# A nanobody against a Bacilli oxidoreductase, mutation by mutation

An isoleucine on a target helix sits among aromatic, aliphatic and acidic side chains of the starting nanobody. It belongs to an SDR family NAD(P)-dependent oxidoreductase from Bacilli, and the sequence used may be just one domain.

Target: MNLDLRGKTALVTGSTSGIGKAIAASLAKEGASVIINGRRQEKVNQTIDELKGQFPEAVLQAAPYDLGTEKGCQSLLAAFPDGDI

Starting nanobody: QVQLVETGGGLVQAGGSLRLSCAASGNIRGALLLGWFRQAPGKQRELVAAILSEDVLVYADSVKGRFTISRDNTKGSVYLQMNSLKPEDTAVYYCAAELPTEDGGLEDYWGRGTQVTVSS

Here is the predicted structure of the unmutated complex.
């Protein structure tokens, strides 16, 4: 499986749709721990539910932050302070 | 606006190598995600490899150990080195990028694709 991400969490920005969702799905399929990001909490939660339905053992976390703003970036850093991203 | 153009595709014998290049018409240094996808006839487009950050490279299980994704920040280019090619690698390969927009959103860009054909 993916040993390069063992013990690490991958942040996939904009992962509720498009390229980001496709990457997040591939990582979840391979057993990585993935942070799902989007501006809308409901969409983030929906994406997590969909991916858990496809990959029940996936470890998924929510980052419902607008990373186009300073507040959103500060909220992300506060929630995930270790820089494992 | 950004335009992505793939080059380097072609016909190659099984066991051979190809290097795909993706040239951007704009600055992709700010890209939050960069990747290569492929689509074989009658199949869904699938992720091949992606760069999430300079330290995080991800690969589909089917290409691990054979393909290497990289970028050249000074040229704004993305590459896919494809070694030990197999007939099942035959597909159209697409370069893709996710960039922030000025209004705080995100925008996906896709190249037109380049054909890779691996003969037995």
């Amino acid at each position: 499986m993916n040993l390069d991400l063992r013990g690490k969490t991958a942040l996939v920005t904009g992962s509720t749709s498009g390229i980001g969702k496709a990457i997040a799905a591939s990582l979840a399929k391979e057993g990585a721990s993935v942070i799902i990001n989007g501006r809308r909490q409901e969409k983030v939660n929906q994406t997590i539910d969909e991916l858990k339905g496809q990959f029940p053992e996936a470890v998924l976390q929510a980052a419902p932050y607008d990373l186009g703003t300073e507040k959103g970036c500060q909220s992300l850093l506060a929630a995930f302070p270790d820089g494992d991203i | 606006q950004v335009q992505l153009v793939e080059t380097g595709g072609g016909l190659v014998q099984a066991g051979g190598s190809l290097r795909l290049s993706c040239a951007a018409s704009g600055n992709i240094r700010g890209a939050l995600l960069l990747g290569w996808f492929r689509q074989a006839p009658g199949k869904q487009r699938e992720l091949v490899a992606a760069i999430l950050s300079e330290d995080v490279l991800v690969y589909a299980d089917s290409v691990k150990g054979r393909f290497t994704i990289s970028r050249d920040n000074t040229k704004g280019s993305v590459y896919l080195q494809m070694n030990s090619l197999k007939p099942e690698d035959t597909a159209v390969y697409y370069c893709a990028a996710e960039l922030p927009t000025e209004d705080g959103g995100l925008e996906d860009y896709w190249g037109r694709g380049t054909q890779v054909t691996v003969s037995s």

Numbering is sequential along each chain, with no antibody scheme. All structures and effects on binding come from computation, not measurement.

That isoleucine is the target's I19, and the binder's F37, A96, D108 and W110 surround it. Nearby, target I23 meets binder L33, L47, A50 and L52. Each candidate mutates the binder and is compared with the template, the best design so far.

## L33->Y + A96->M

The calculation strongly disfavors this pair. L33 in CDR1 rests against target V12 and I23, and A96 in CDR3 against I19. With both enlarged, the model cannot place the binder reliably, possibly because of crowding.

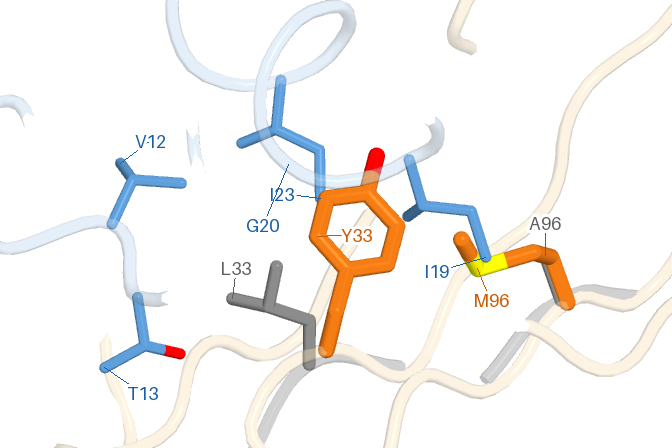
L33->Y + A96->M on the template's pose near target V12, I19 and I23, with old side chains gray, new ones orange and the target blue. Throughout, dashed lines are the polar contacts of just the one model drawn; some don't hold up in repeat predictions, and the text doesn't count them.

## D108->W

This mutation is predicted to be highly damaging. D108 in CDR3 touches target I19 and hydrogen-bonds to its backbone. Tryptophan has no carboxylate to accept such a bond, and no dependable pose emerges.

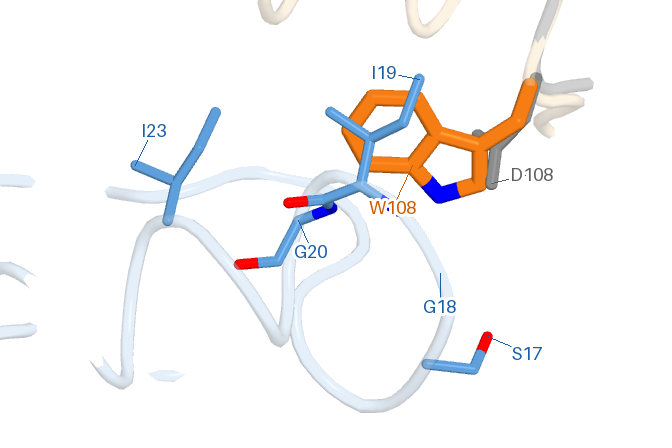
D108->W on the template's pose, beside target G18, I19 and G20.

## L33->F + L106->N

This candidate is less likely to bind, by the model. L33 lies against target V12 and I23, while L106 in CDR3 only grazes T13 and G14. The new placement is uncertain, so neither mutation can be singled out.

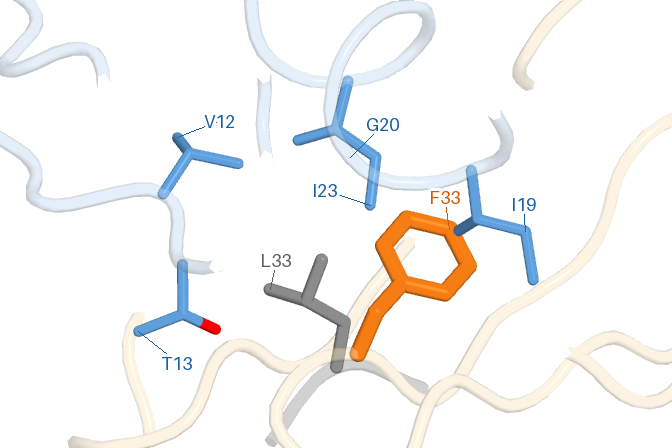
L33->F on the template's pose, near target V12, T13 and I23.

## D108->V

The modelled interface deteriorates sharply, leaving no trustworthy pose. Valine is close to aspartate in size, yet fares poorly like tryptophan. The likely common cause is losing the hydrogen bond to the backbone of target I19.

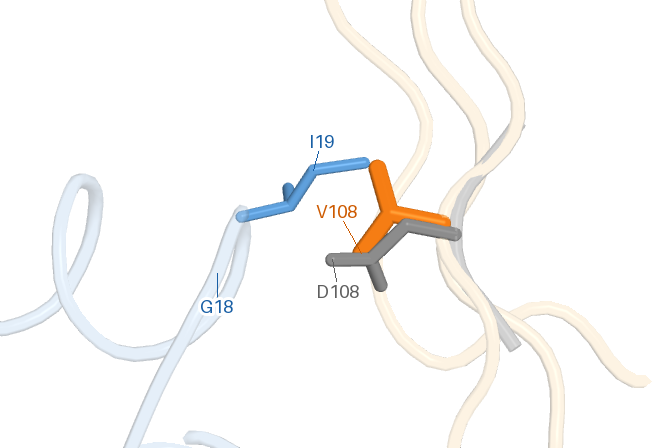
D108->V on the template's pose, beside target G18 and I19.

## L33->I + L52->I

These swaps are predicted to be deleterious. Both leucines, the second in CDR2, contact target I23, and with isoleucines the pose becomes uncertain. Hydrophobicity is conserved, so branching nearer the backbone may spoil the fit at one or both positions.

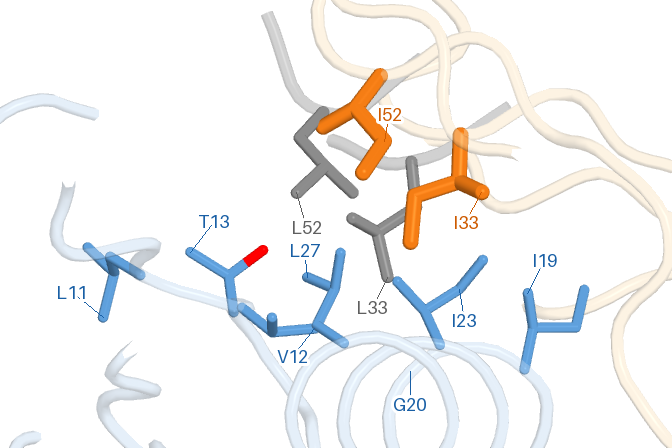
L33->I + L52->I near target V12, I23 and L27.

## L52->R

Arginine here is heavily disfavored by the calculation. It replaces the leucine against target I23, and the model finds no convincing arrangement. A long, charged side chain probably suits this greasy patch poorly.

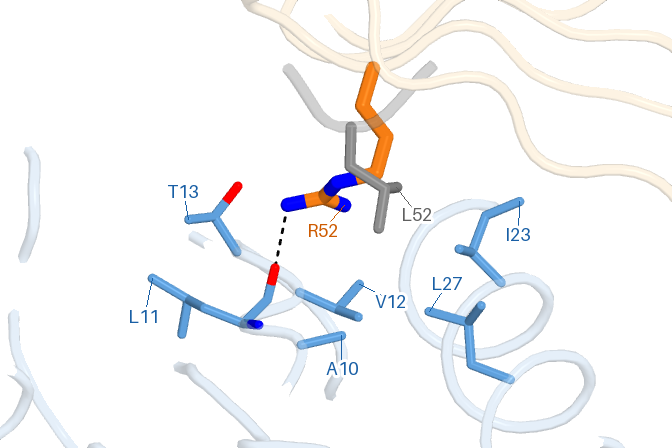
L52->R near target A10, L11 and I23.

## V56->R

This mutation is predicted to be advantageous. V56 in CDR2 only brushes target L5, whereas arginine hydrogen-bonds to the backbone of T9. Its reach and donor groups seem well matched to an available carbonyl. R56 enters the template.

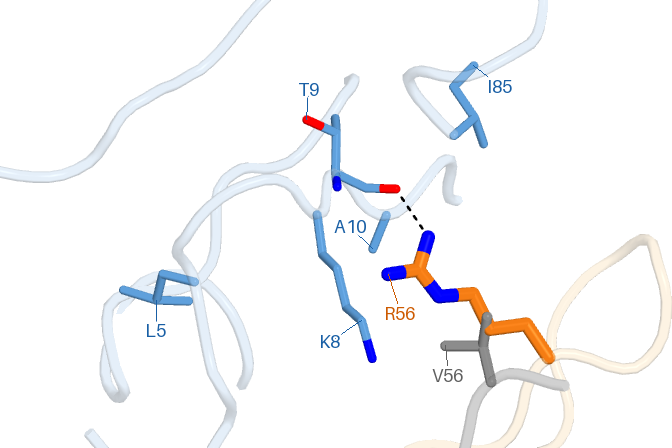
V56->R near target L5, T9 and A10.

## A97->G + Y109->S

The modelled interface deteriorates. Both CDR3 residues skim target I19; G97 still does, while S109 has no consistent contact. Elsewhere, the backbone of binder G104 loses a hydrogen bond to target R39, suggesting that the original residues help hold the loop in shape.

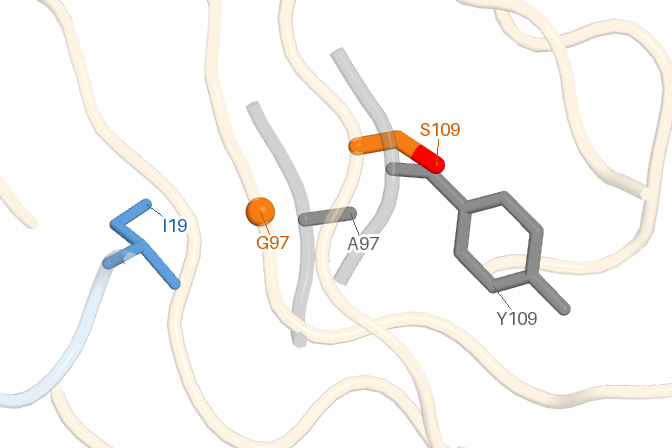
A97->G + Y109->S beside target I19.

## E54->Y + E98->Q

Together, these make the nanobody more likely to bind, by the model. E54 in CDR2 has no regular partner, but tyrosine lies against target L11 and hydrogen-bonds to its backbone. In CDR3, Q98 keeps glutamate's bond to target T13 and adds bonds to the backbone of T13 and G14, plausibly because an amide can donate as well as accept. Both mutations are carried forward.

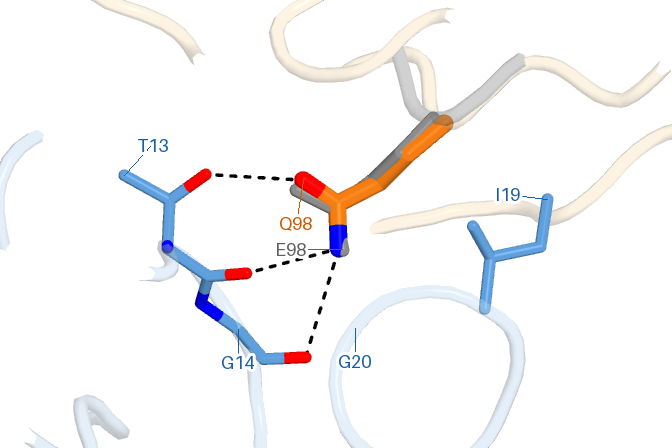
E98->Q beside target T13 and G14.

## G105->M

This change is predicted to be neutral. Methionine in CDR3 leans against target R39, which glycine hardly reaches, but the extra contact brings no clear gain. The template keeps G105.

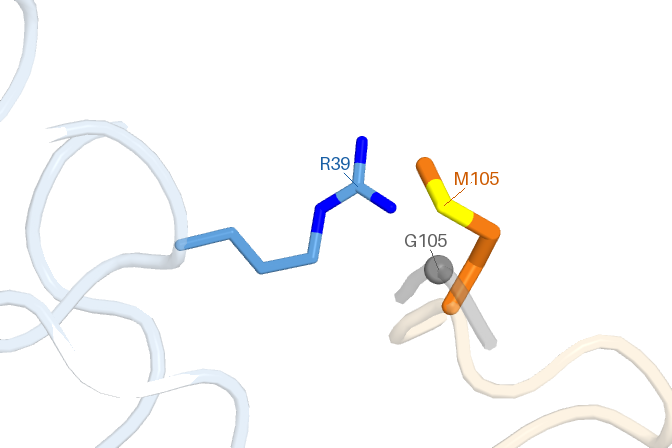
G105->M beside target R39.

## L33->Y + Q98->N

The prediction for this pair is severely deleterious. Y33 extends leucine's contacts with target V12 and I23 to T13, I19 and G20, and hydrogen-bonds to T13. The shorter N98, however, loses glutamine's bonds to T13 and G14, while binder Y54 and R56 lose theirs to L11 and T9. One residue's richer contacts can come with losses across the interface.

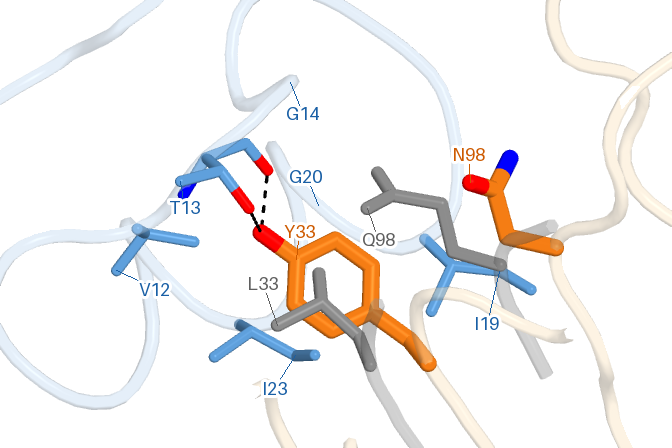
L33->Y + Q98->N among target V12, T13, G14 and I19.

## R56->Y

The calculation disfavors tyrosine here. R56 hydrogen-bonds to the backbone of target T9 and rests on A10, whereas Y56 lies against L5 instead. With valine also ranking below arginine, the backbone bond appears more useful than contact with L5.

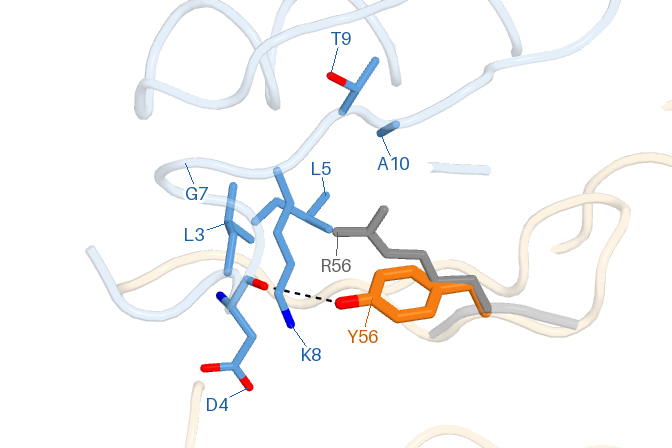
R56->Y near target L5, T9 and A10.

## Y54->E + D108->V

This candidate is far less likely to bind, by the model, and its pose is unresolved. It removes the tyrosine at target L11 and the aspartate bonded to I19. D108->V is very damaging alone in the earlier prediction, so it could account for the drop.

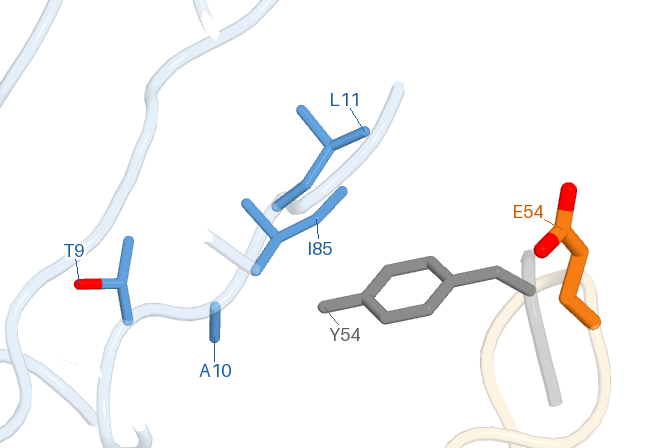
Y54->E on the template's pose, near target A10, L11 and I85.

## Y54->R + R56->V

The modelled interface weakens. R54 gives up tyrosine's contacts with target L11 and just grazes I85, while V56 loses arginine's hold on T9 and A10. Moving the positive charge along CDR2 does not reproduce the interactions.

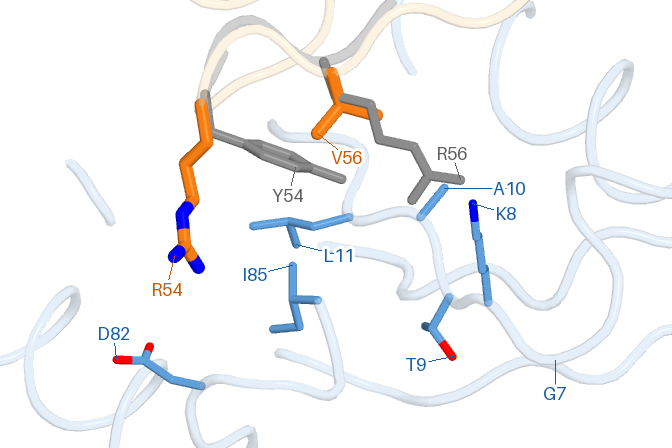
Y54->R + R56->V near target T9, L11 and I85.

## L32->T + D108->K

These mutations are predicted to be very damaging, and no reliable pose results. L32 in CDR1 has only slight contact with target T13, but D108 sits against G18 and I19. Lysine reverses its charge and cannot accept the backbone hydrogen bond, making it the likelier cause.

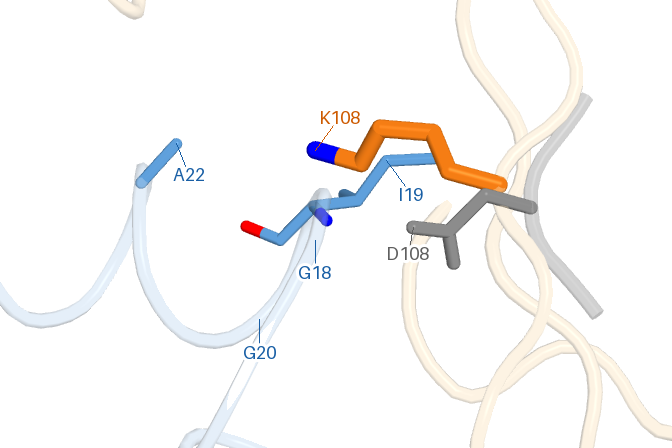
D108->K on the template's pose, beside target G18, I19 and G20.

## L52->E + R56->H

The calculation strongly disfavors this combination and cannot settle on a pose. Glutamate replaces a leucine lightly touching target A10, L11 and I23, putting charge in nonpolar surroundings. Histidine may also be too short for arginine's bond to T9.

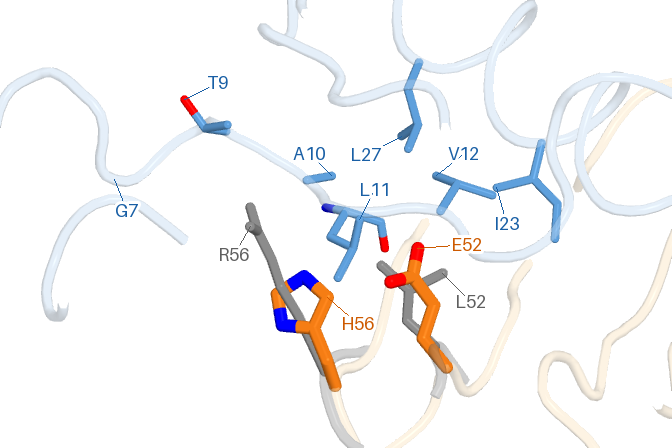
L52->E + R56->H on the template's pose, near target T9, L11 and I23.

## L32->Y + S53->L

This pair is predicted to be beneficial. Both original residues merely skim target T13; now Y32 reaches L67, and L53 in CDR2 rests on L11. Binder Y54 leaves L11 for L77 and the backbone of F80, and binder L52 sits more firmly against I23. Broader hydrophobic coverage may explain the gain, though the mutations' shares are unknown. Both join the template.

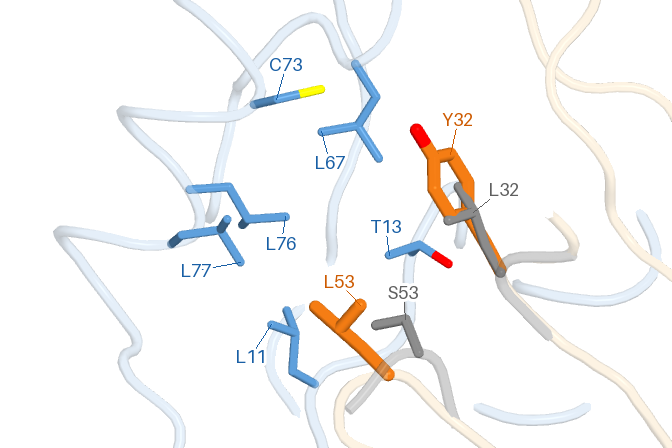
L32->Y + S53->L near target L11, T13 and L67, with the old binder laid onto the new pose.

## L33->I + Y54->R

Here the modelled interface deteriorates. I33 trades target V12 for I19 and I23. Y54 nestles among target L77, P81, D82 and I85, bonding to the backbone of F80 and D82, while R54 manages only a backbone bond to P81. Binder A50, L53 and G104 also lose contacts. The aromatic ring probably fills this spot better.

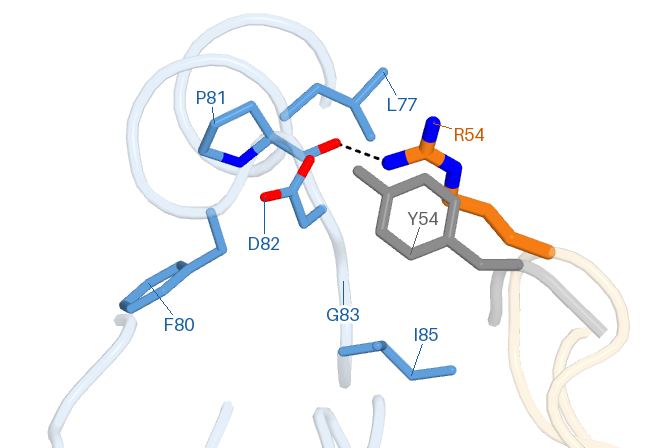
Y54->R near target L77, F80, P81 and D82.

## Q98->R + G104->Y

By the model, this candidate is much less likely to bind. R98 still bonds to the backbone of target T13 and G14 and touches I19, but loses the other bond to T13. Y104 forfeits glycine's backbone bonds to target R39 and G68. The pose shifts: binder Y32 and L33 leave target L67 and V12, and new framework contacts, including a salt bridge from binder E46 to target K29, apparently fail to compensate.

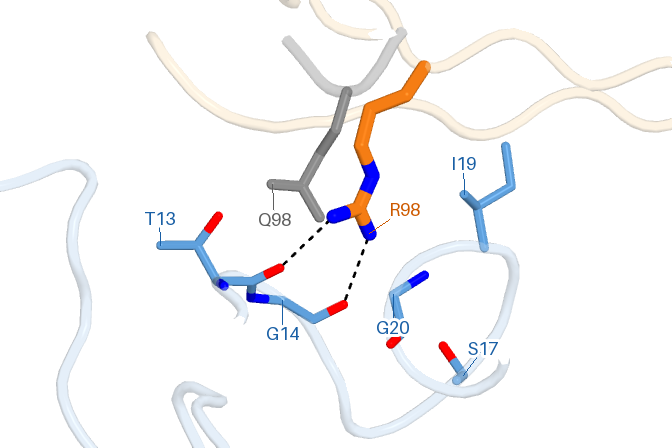
Q98->R beside target T13, G14 and I19.

## The resulting design

The best design carries L32->Y + S53->L + E54->Y + V56->R + E98->Q. It is predicted to be far more likely to bind than the start, and its interface is modelled with confidence.

Final nanobody: QVQLVETGGGLVQAGGSLRLSCAASGNIRGAYLLGWFRQAPGKQRELVAAILLYDRLVYADSVKGRFTISRDNTKGSVYLQMNSLKPEDTAVYYCAAQLPTEDGGLEDYWGRGTQVTVSS

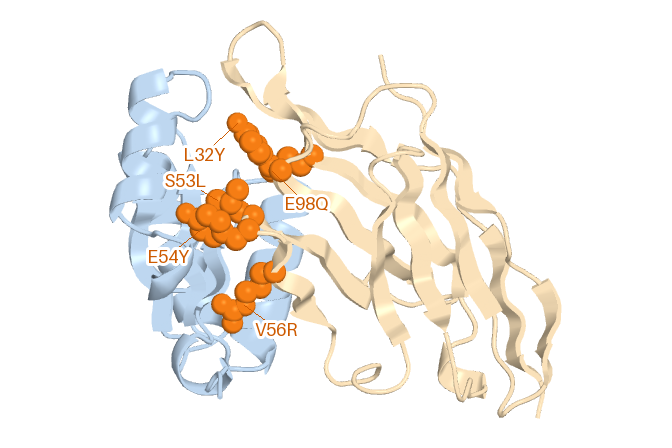
The final complex, with the target pale blue, the binder pale orange and mutated side chains as orange spheres.

## What this target wants

The predictions favor a hydrophobic center. Binder F37, A96 and W110 cover target I19, while L47, A50 and L52 cover I23, and L33 meets V12. Leucine is the safest choice at binder positions 33 and 52: every candidate replacing either is disfavored, although only L52->R is tested alone.

Around that center, the model favors side chains that hydrogen-bond to target backbone. Aspartate at binder position 108 engages I19, and glutamine at 98 engages T13 and G14. Arginine is preferred at 56, though its bond to T9 is not among the final model's main contacts. Binder G104 uses its own backbone to reach target R39 and G68.

At the edges, the calculation favors aromatic or aliphatic bulk, introduced here in paired mutations: binder Y32 against target L67, L53 against L11, and Y54 between L77 and the loop around P81.

The predictions argue against replacing binder D108, putting charge at position 52, or shrinking A97 and Y109 together. Added contact is not enough, as M105 and Y33 show; the favored candidates extend the interface while preserving its center.